Tuning a minibinder against a bacterial hydrolase

The target was the bacterial UPF0173 metal-dependent hydrolase DesyoDRAFT_3367: MRIHFHGHACFEIEGEAGRILIDPFLTGNPSATAKPEDFTHLDAILVTHGHSDHLGDAIQLSKQTEAPIIAVFELANYCQSRGAKTHAMHIGGKHQFPFGWIKLTQALHGSGIENPDGETIYGGLACGFLLQVEGKWLYHAGDTGLFGDMELIGRRYPIEVAMLPIGDNFVMGVEEAVHASLLLRPKVVIPMHYNTFPVIVQDVKEFLHLLQRRVPESRGQALKPGDVYEV

The starting design was a helical minibinder of 77 residues: QRRKSKLERYLEAVEKLGPRNPFGVVAVVQEMKKRGEPPTKEEVKAMLRALRKNADKMSARGRLMAESYLEKLLEQQ

This is the structural model for those sequences.
Amino acid sequence: MRIHFHGHACFEIEGEAGRILIDPFLTGNPSATAKPEDFTHLDAILVTHGHSDHLGDAIQLSKQTEAPIIAVFELANYCQSRGAKTHAMHIGGKHQFPFGWIKLTQALHGSGIENPDGETIYGGLACGFLLQVEGKWLYHAGDTGLFGDMELIGRRYPIEVAMLPIGDNFVMGVEEAVHASLLLRPKVVIPMHYNTFPVIVQDVKEFLHLLQRRVPESRGQALKPGDVYEV
Amino acid sequence: QRRKSKLERYLEAVEKLGPRNPFGVVAVVQEMKKRGEPPTKEEVKAMLRALRKNADKMSARGRLMAESYLEKLLEQQ
Repeated sequence: MRIHFHGHACFEIEGEAGRILIDPFLTGNPSATAKPEDFTHLDAILVTHGHSDHLGDAIQLSKQTEAPIIAVFELANYCQSRGAKTHAMHIGGKHQFPFGWIKLTQALHGSGIENPDGETIYGGLACGFLLQVEGKWLYHAGDTGLFGDMELIGRRYPIEVAMLPIGDNFVMGVEEAVHASLLLRPKVVIPMHYNTFPVIVQDVKEFLHLLQRRVPESRGQALKPGDVYEV
Repeated sequence: QRRKSKLERYLEAVEKLGPRNPFGVVAVVQEMKKRGEPPTKEEVKAMLRALRKNADKMSARGRLMAESYLEKLLEQQ
């Protein structure tokens, strides 16, 4: 399978049985090299939480491709009320799709939806995603702080690739993301949610060096927007 | 009918994204650059003023990200 990085927290998982897009912030993403119209076929759209830099173009993409948005109940209901196809889930639950398993994890973050026409809407809890695609587990942490139950996640699921935020300020910084990697024990770590805006600038080489030193069983793999990682 | 300025056309595109979306002005800058028409200092200042005019209607998080982007763009010119 292939993992495409589209910038910020937007990842596309290309497998034999399906094409999955996660946190599709494309319009207004200064790092994005893809546009919503480039996606003519998707099997699912995963949204970790309701913030505009993650929900992004998900509703438009669902209407365009007829792919369901997979999100926590409140966020899925919001998307459905705006005409998207949805599959509502909740934290800790899992569901088997034709392309593989999706499980929702906790994330230490907020999920307020910025409604263009009115007040901020309650988007439920923020979540992370575990995906089993082609027999391999991928972890997209969403936006989160460090939390101890990352160890439980890593013990229960052999994570091939973990996508972890390192941008600090709103999410884990470099040191906490390295500690999260120690708890999760993934084979590969792809840092995300950094350098998209000046407020979340990080030296990714510092992350890679610290990861190699403290978690030598994990390999750091930094991607640039537009890069493809072969799994 | 009067032709709209480059900035007026792009700010109208921001309105389609909604006044509460802090990333609308970022989308405008990206489109200007893709068309080979990078914004001038005055155009970036106008975008920053437009963002700040709606600041109380946006999340503090999204506003901080978009403002930092535009401020950095001013410094690079």

The site was made mostly of target loops. One stretch ran from F25 through T27, G28, N29 and P30 to K35. A polar cluster included H51, S52, D53 and D143, with E114 and the P116 loop also within the binder's reach, and F170, F197, P198, V199 and I200 offered a nonpolar surface. The binder met the first stretch with helix 2 and the nonpolar surface with helix 4. All structures here were computed, and effects on binding were inferred from those models rather than measured. Each round altered the working design, the best one up to that point, and was compared with it.

Round 1 paired R20K with R61I, and predicted affinity fell. The binder's loop residue R20 had hydrogen bonded to target T120 and the G118 backbone, whereas lysine only rested against D117 and G118. On helix 4, R61 had formed salt bridges with target D53 and D143 while lying against H51 and F170. Isoleucine kept just the F170 contact. Leaving two carboxylates without their positive partner was a likely cost, though both substitutions removed polar interactions.

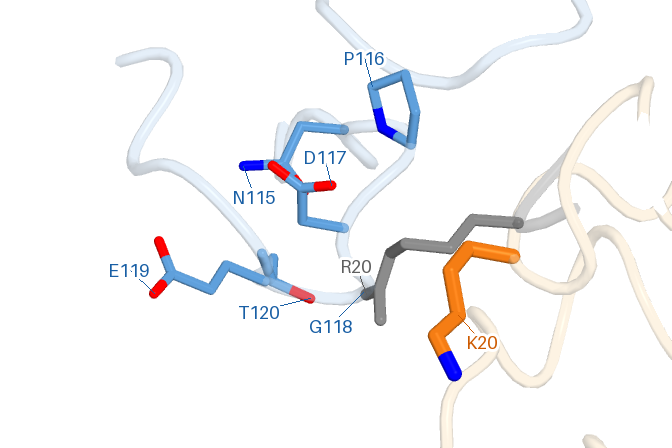
R20K beside target P116, D117, G118 and T120, with the old side chain in gray, the new one in orange and target residues in blue. The close-ups each come from a single predicted structure, whose polar contacts are dashed; only those that persist from model to model count as bonds in the text.

In round 2, P22F and R61Q brought a large fall in predicted affinity. The binder's P22, on helix 2, had made no steady contact with the target, and the variant could not be placed with confidence, so there were no new contacts to read. Glutamine, like isoleucine, cannot supply the charge of R61, but replacing the proline may also have disturbed the helix.

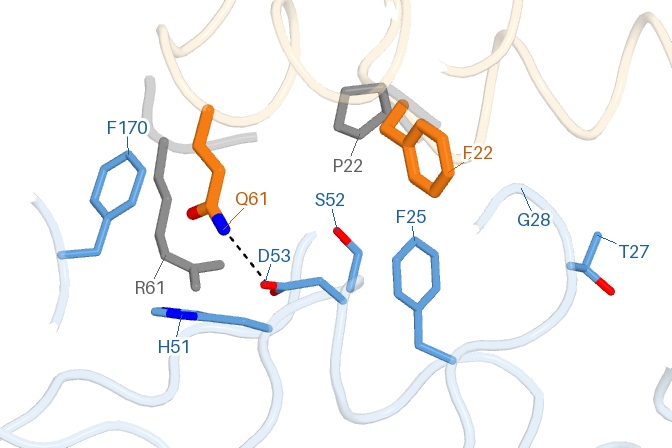
R61Q and P22F, with target F25, H51, D53 and F170.

Round 3 tried V26I and M65R, and predicted affinity again dropped sharply, leaving the binder's placement uncertain. Its V26 had sat against target G28 and P30, and its M65, on helix 4, against F170 and F197. Pushing a charge between those aromatic rings was a plausible problem, although the larger isoleucine could also have crowded the target loop.

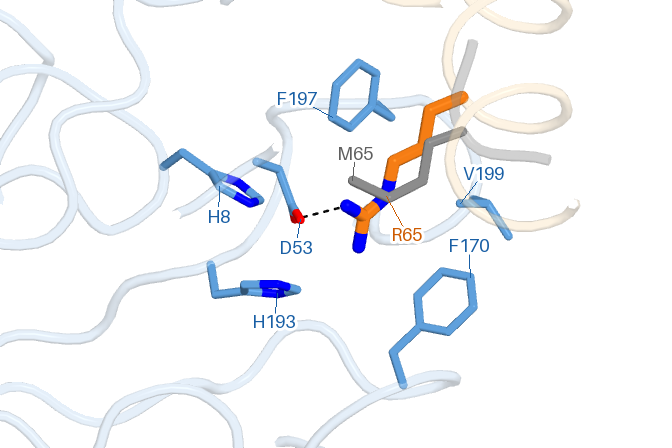
M65R near target F170, F197 and V199.

With R20S and Q30T in round 4, predicted affinity held about level. Serine gave up the arginine's hydrogen bonds but found the backbone of target N115 and still touched P116. On helix 2, threonine lost the bond that Q30 had made to the target's N29 backbone and gained nothing. Neither original side chain looked essential, which pointed to R61I as the likelier culprit in round 1. The starting sequence remained the working design.

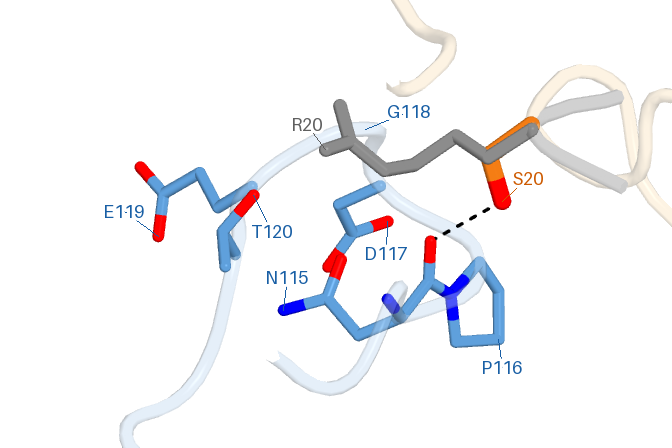
R20S alongside target N115, P116, G118 and T120.

Round 5 combined P22G with S59K, and predicted affinity fell steeply. The binder's loop residue S59 had hydrogen bonded to target E114. Lysine might seem a natural partner for glutamate, but it is much longer than serine, and glycine at 22 could have loosened helix 2. With no reliable model of the complex, the two effects could not be separated.

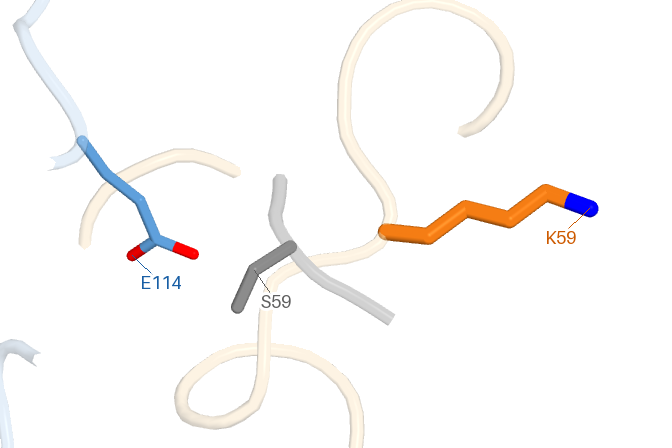
S59K next to target E114.

F23V and M65I, in round 6, also lowered predicted affinity greatly and yielded no trustworthy binding position. The binder's F23 had reached from helix 2 to target F25, G28, S52, D53 and F197. Both replacements were hydrophobic, but they are short, branch close to the backbone and are less suited to helices. They probably could not fill the space occupied by phenylalanine and methionine.

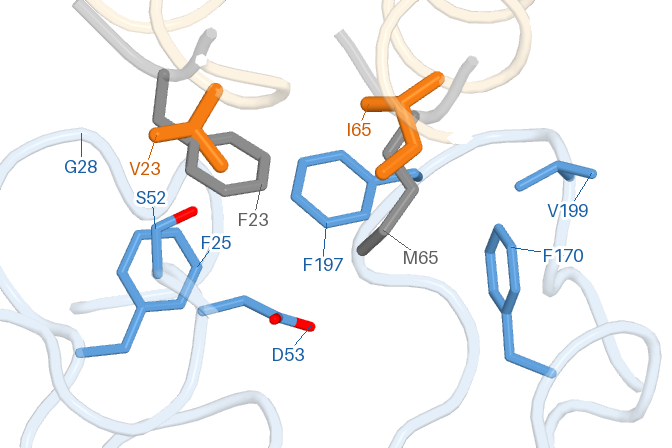
F23V and M65I, with target F25, S52, F170 and F197.

Round 7 introduced A50I and Y69W, and predicted affinity rose. On helix 4, Y69 had touched only target P30, while the larger tryptophan ring spanned P30, F197 and P198, linking two parts of the site. The binder's A27 also came against target T27. Position 50, on helix 3, made no steady target contact in either form, so tryptophan offered the more visible explanation, though isoleucine may have helped the binder's own fold. Both substitutions entered the working design.

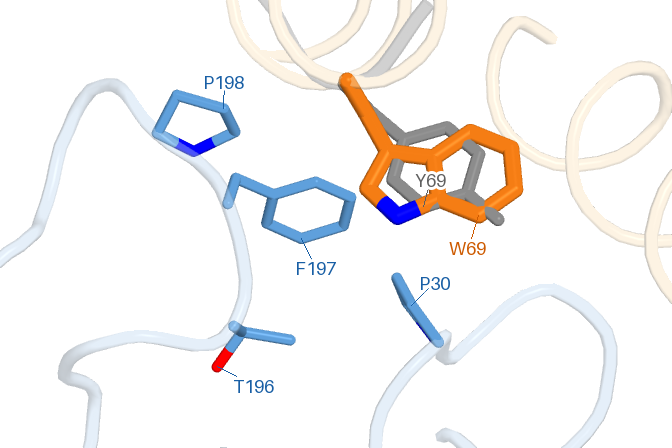
Y69W with target P30, F197 and P198.

Predicted affinity fell when round 8 added Q30Y and A66V. Tyrosine lost the glutamine's hydrogen bond to the target's N29 backbone and found no stable replacement. Position 66, on helix 4, only grazed target F197 as either alanine or valine. Losing the same bond had been tolerated in round 4, so the bulky ring or valine's poorer fit in a helix may have mattered more.

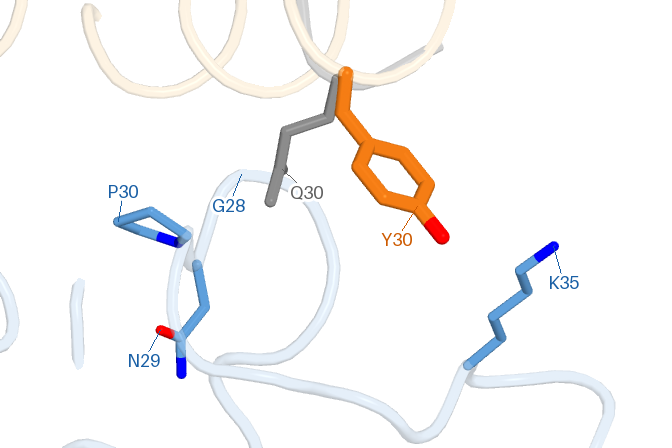
Q30Y near target G28, N29 and P30.

Round 9 made Q30I and K34E, both on helix 2, and predicted affinity went up. Isoleucine traded the backbone hydrogen bond for nonpolar contact with target G28 and P30. The binder's K34 had been at the edge of contact with target K35, a like charge, and glutamate turned that pairing into a salt bridge. Either could have contributed, and both were carried forward.

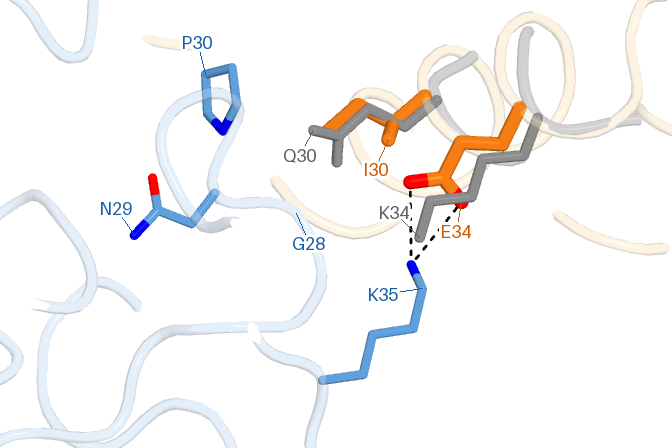
Q30I and K34E, with target G28, P30 and K35.

In round 10, F23R and E34D lowered predicted affinity. Aspartate preserved the salt bridge to target K35. Arginine at binder position 23 gained a salt bridge with target D57 and hydrogen bonds to the T27 and G56 backbones, but lost the ring's contacts with D53 and F197. New polar bonds must repay the cost of stripping away water, and these may not have made up for the lost aromatic packing.

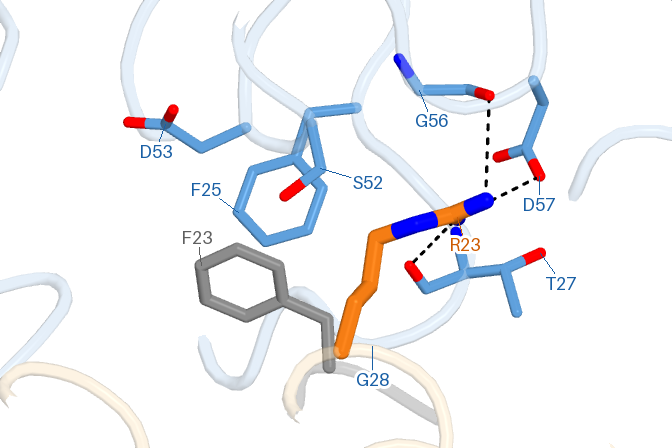
F23R among target F25, T27, D53, G56 and D57.

Round 11 brought G62S and M65F to helix 4, and predicted affinity climbed. Glycine had made no steady contact, while serine hydrogen bonded to target E114. Phenylalanine kept the methionine's contacts with target F170 and F197 and extended to V199 and I200, and the binder's neighboring L64 gained contact with F170. A broad ring appeared to suit this nonpolar patch. The pair joined the working design.

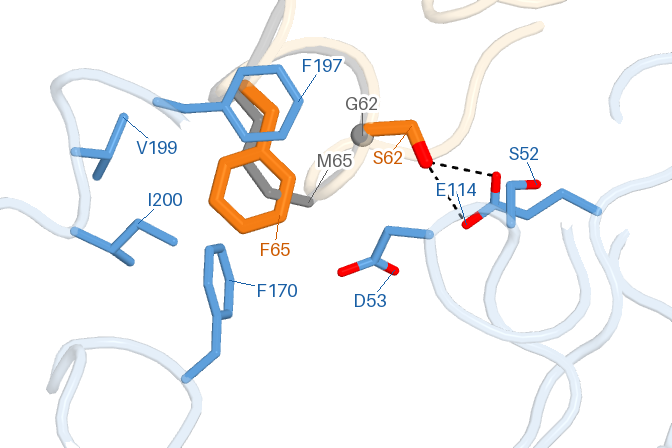
M65F and G62S, with target E114, F170, F197, V199 and I200.

Round 12 restored two starting residues through I30Q and F65M, and predicted affinity declined. Glutamine recovered its bond to the target's N29 backbone but left G28. Methionine no longer reached target V199 or I200, and the binder's L64 lost F170. The returning hydrogen bond apparently did not compensate for the reduced packing.

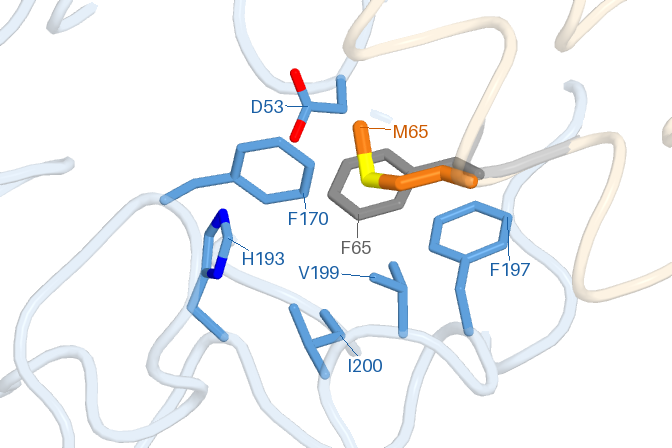
F65M with target F170, F197, V199 and I200.

A large fall in predicted affinity followed I30R and S62G in round 13. Arginine hydrogen bonded to the backbones of target L26, N29 and A32 and touched P30, but gave up G28. Glycine removed the binder's bond from position 62 to target E114 and may have made helix 4 more flexible. As in round 10, extra bonds from an arginine did not guarantee a better design.

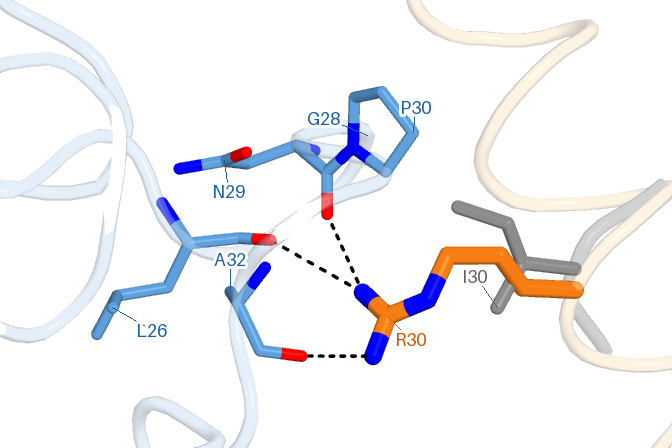
I30R near target L26, N29, P30 and A32.

Round 14 tested E37R with F65M, and predicted affinity fell. The binder's loop position 37 had no steady target contact before or after, while methionine lost the same contacts as in round 12, including target V199 and I200. Two declines sharing one substitution strengthened the case for F65, although an indirect effect of the charge reversal remained possible.

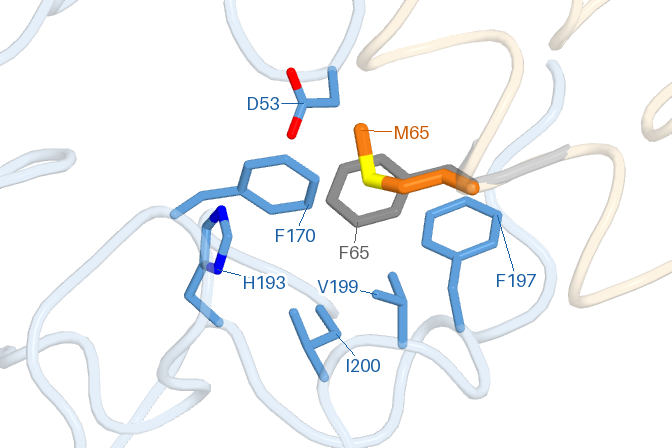
F65M beside the target's F170, F197, V199 and I200.

E34K and I50A sent predicted affinity far down in round 15. Lysine replaced the salt bridge to target K35 with two positive charges close together, a likely source of repulsion. Binder position 50 still made no steady target contact, so any cost of shrinking it would have been indirect.

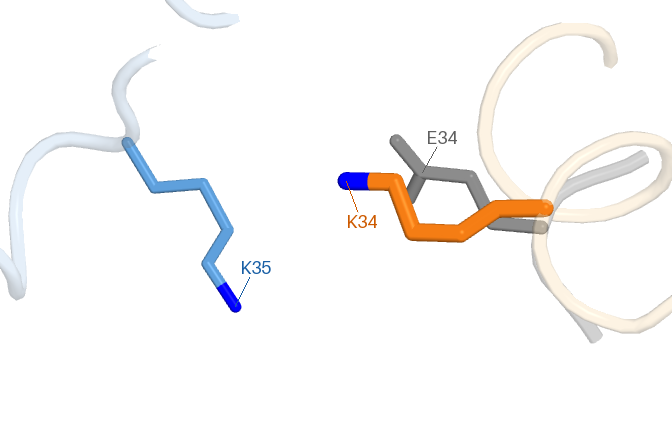
E34K next to target K35.

Round 16 combined S59K with S68L, and predicted affinity fell heavily. Lysine lay against target E114 and T120 but lost the serine's hydrogen bond and formed no salt bridge. On helix 4, leucine kept the contact that S68 had made with target P198 and added V199. The contacts alone did not explain so large a drop, though S59K had now appeared in two steep declines.

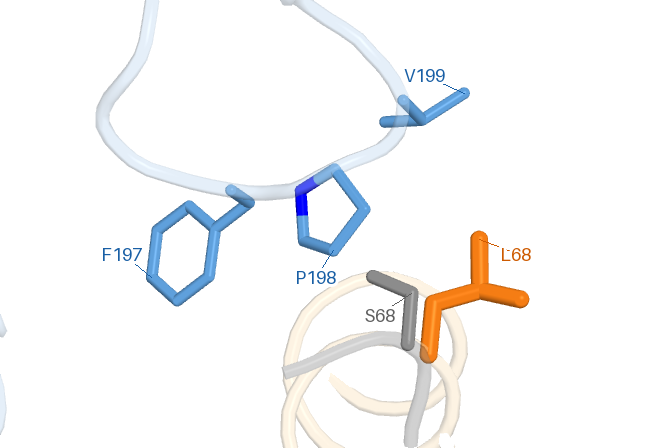
S68L with target F197, P198 and V199.

The best design overall came from round 11 and carried Q30I, K34E, A50I, G62S, M65F and Y69W. Its predicted affinity was far above that of the start, and its interface was modelled with confidence.

Its sequence was: QRRKSKLERYLEAVEKLGPRNPFGVVAVVIEMKERGEPPTKEEVKAMLRILRKNADKMSARSRLFAESWLEKLLEQQ

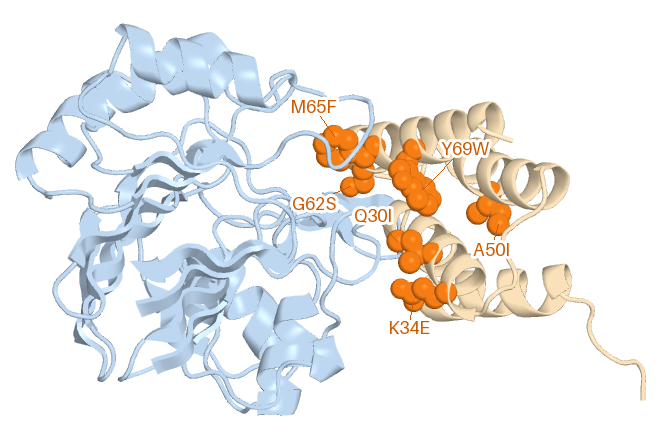
The final complex, with the target in pale blue, the binder in pale orange and side chains that differ from the start as orange spheres.

For this target, the predictions favored large aromatic side chains at three binder positions: F23 against target F25 and F197, F65 across F170, F197, V199 and I200, and W69 between P30 and P198. Compact nonpolar residues at 26 and 30 covered the target's G28 loop. The preferred polar partners were R61 for target D53 and D143, serines at 59 and 62 for E114, and an acidic residue at 34 for K35. Binder position 20 looked more tolerant, while P22 and I50 seemed worth keeping despite their lack of steady target contact.

The predictions argued against neutralizing binder position 61, placing arginine at 23, 30 or 65, using lysine at 34 or 59, and shrinking the aromatic side chains. Because substitutions always came in pairs, these preferences remained inferences, best supported where the same change recurred with a different partner.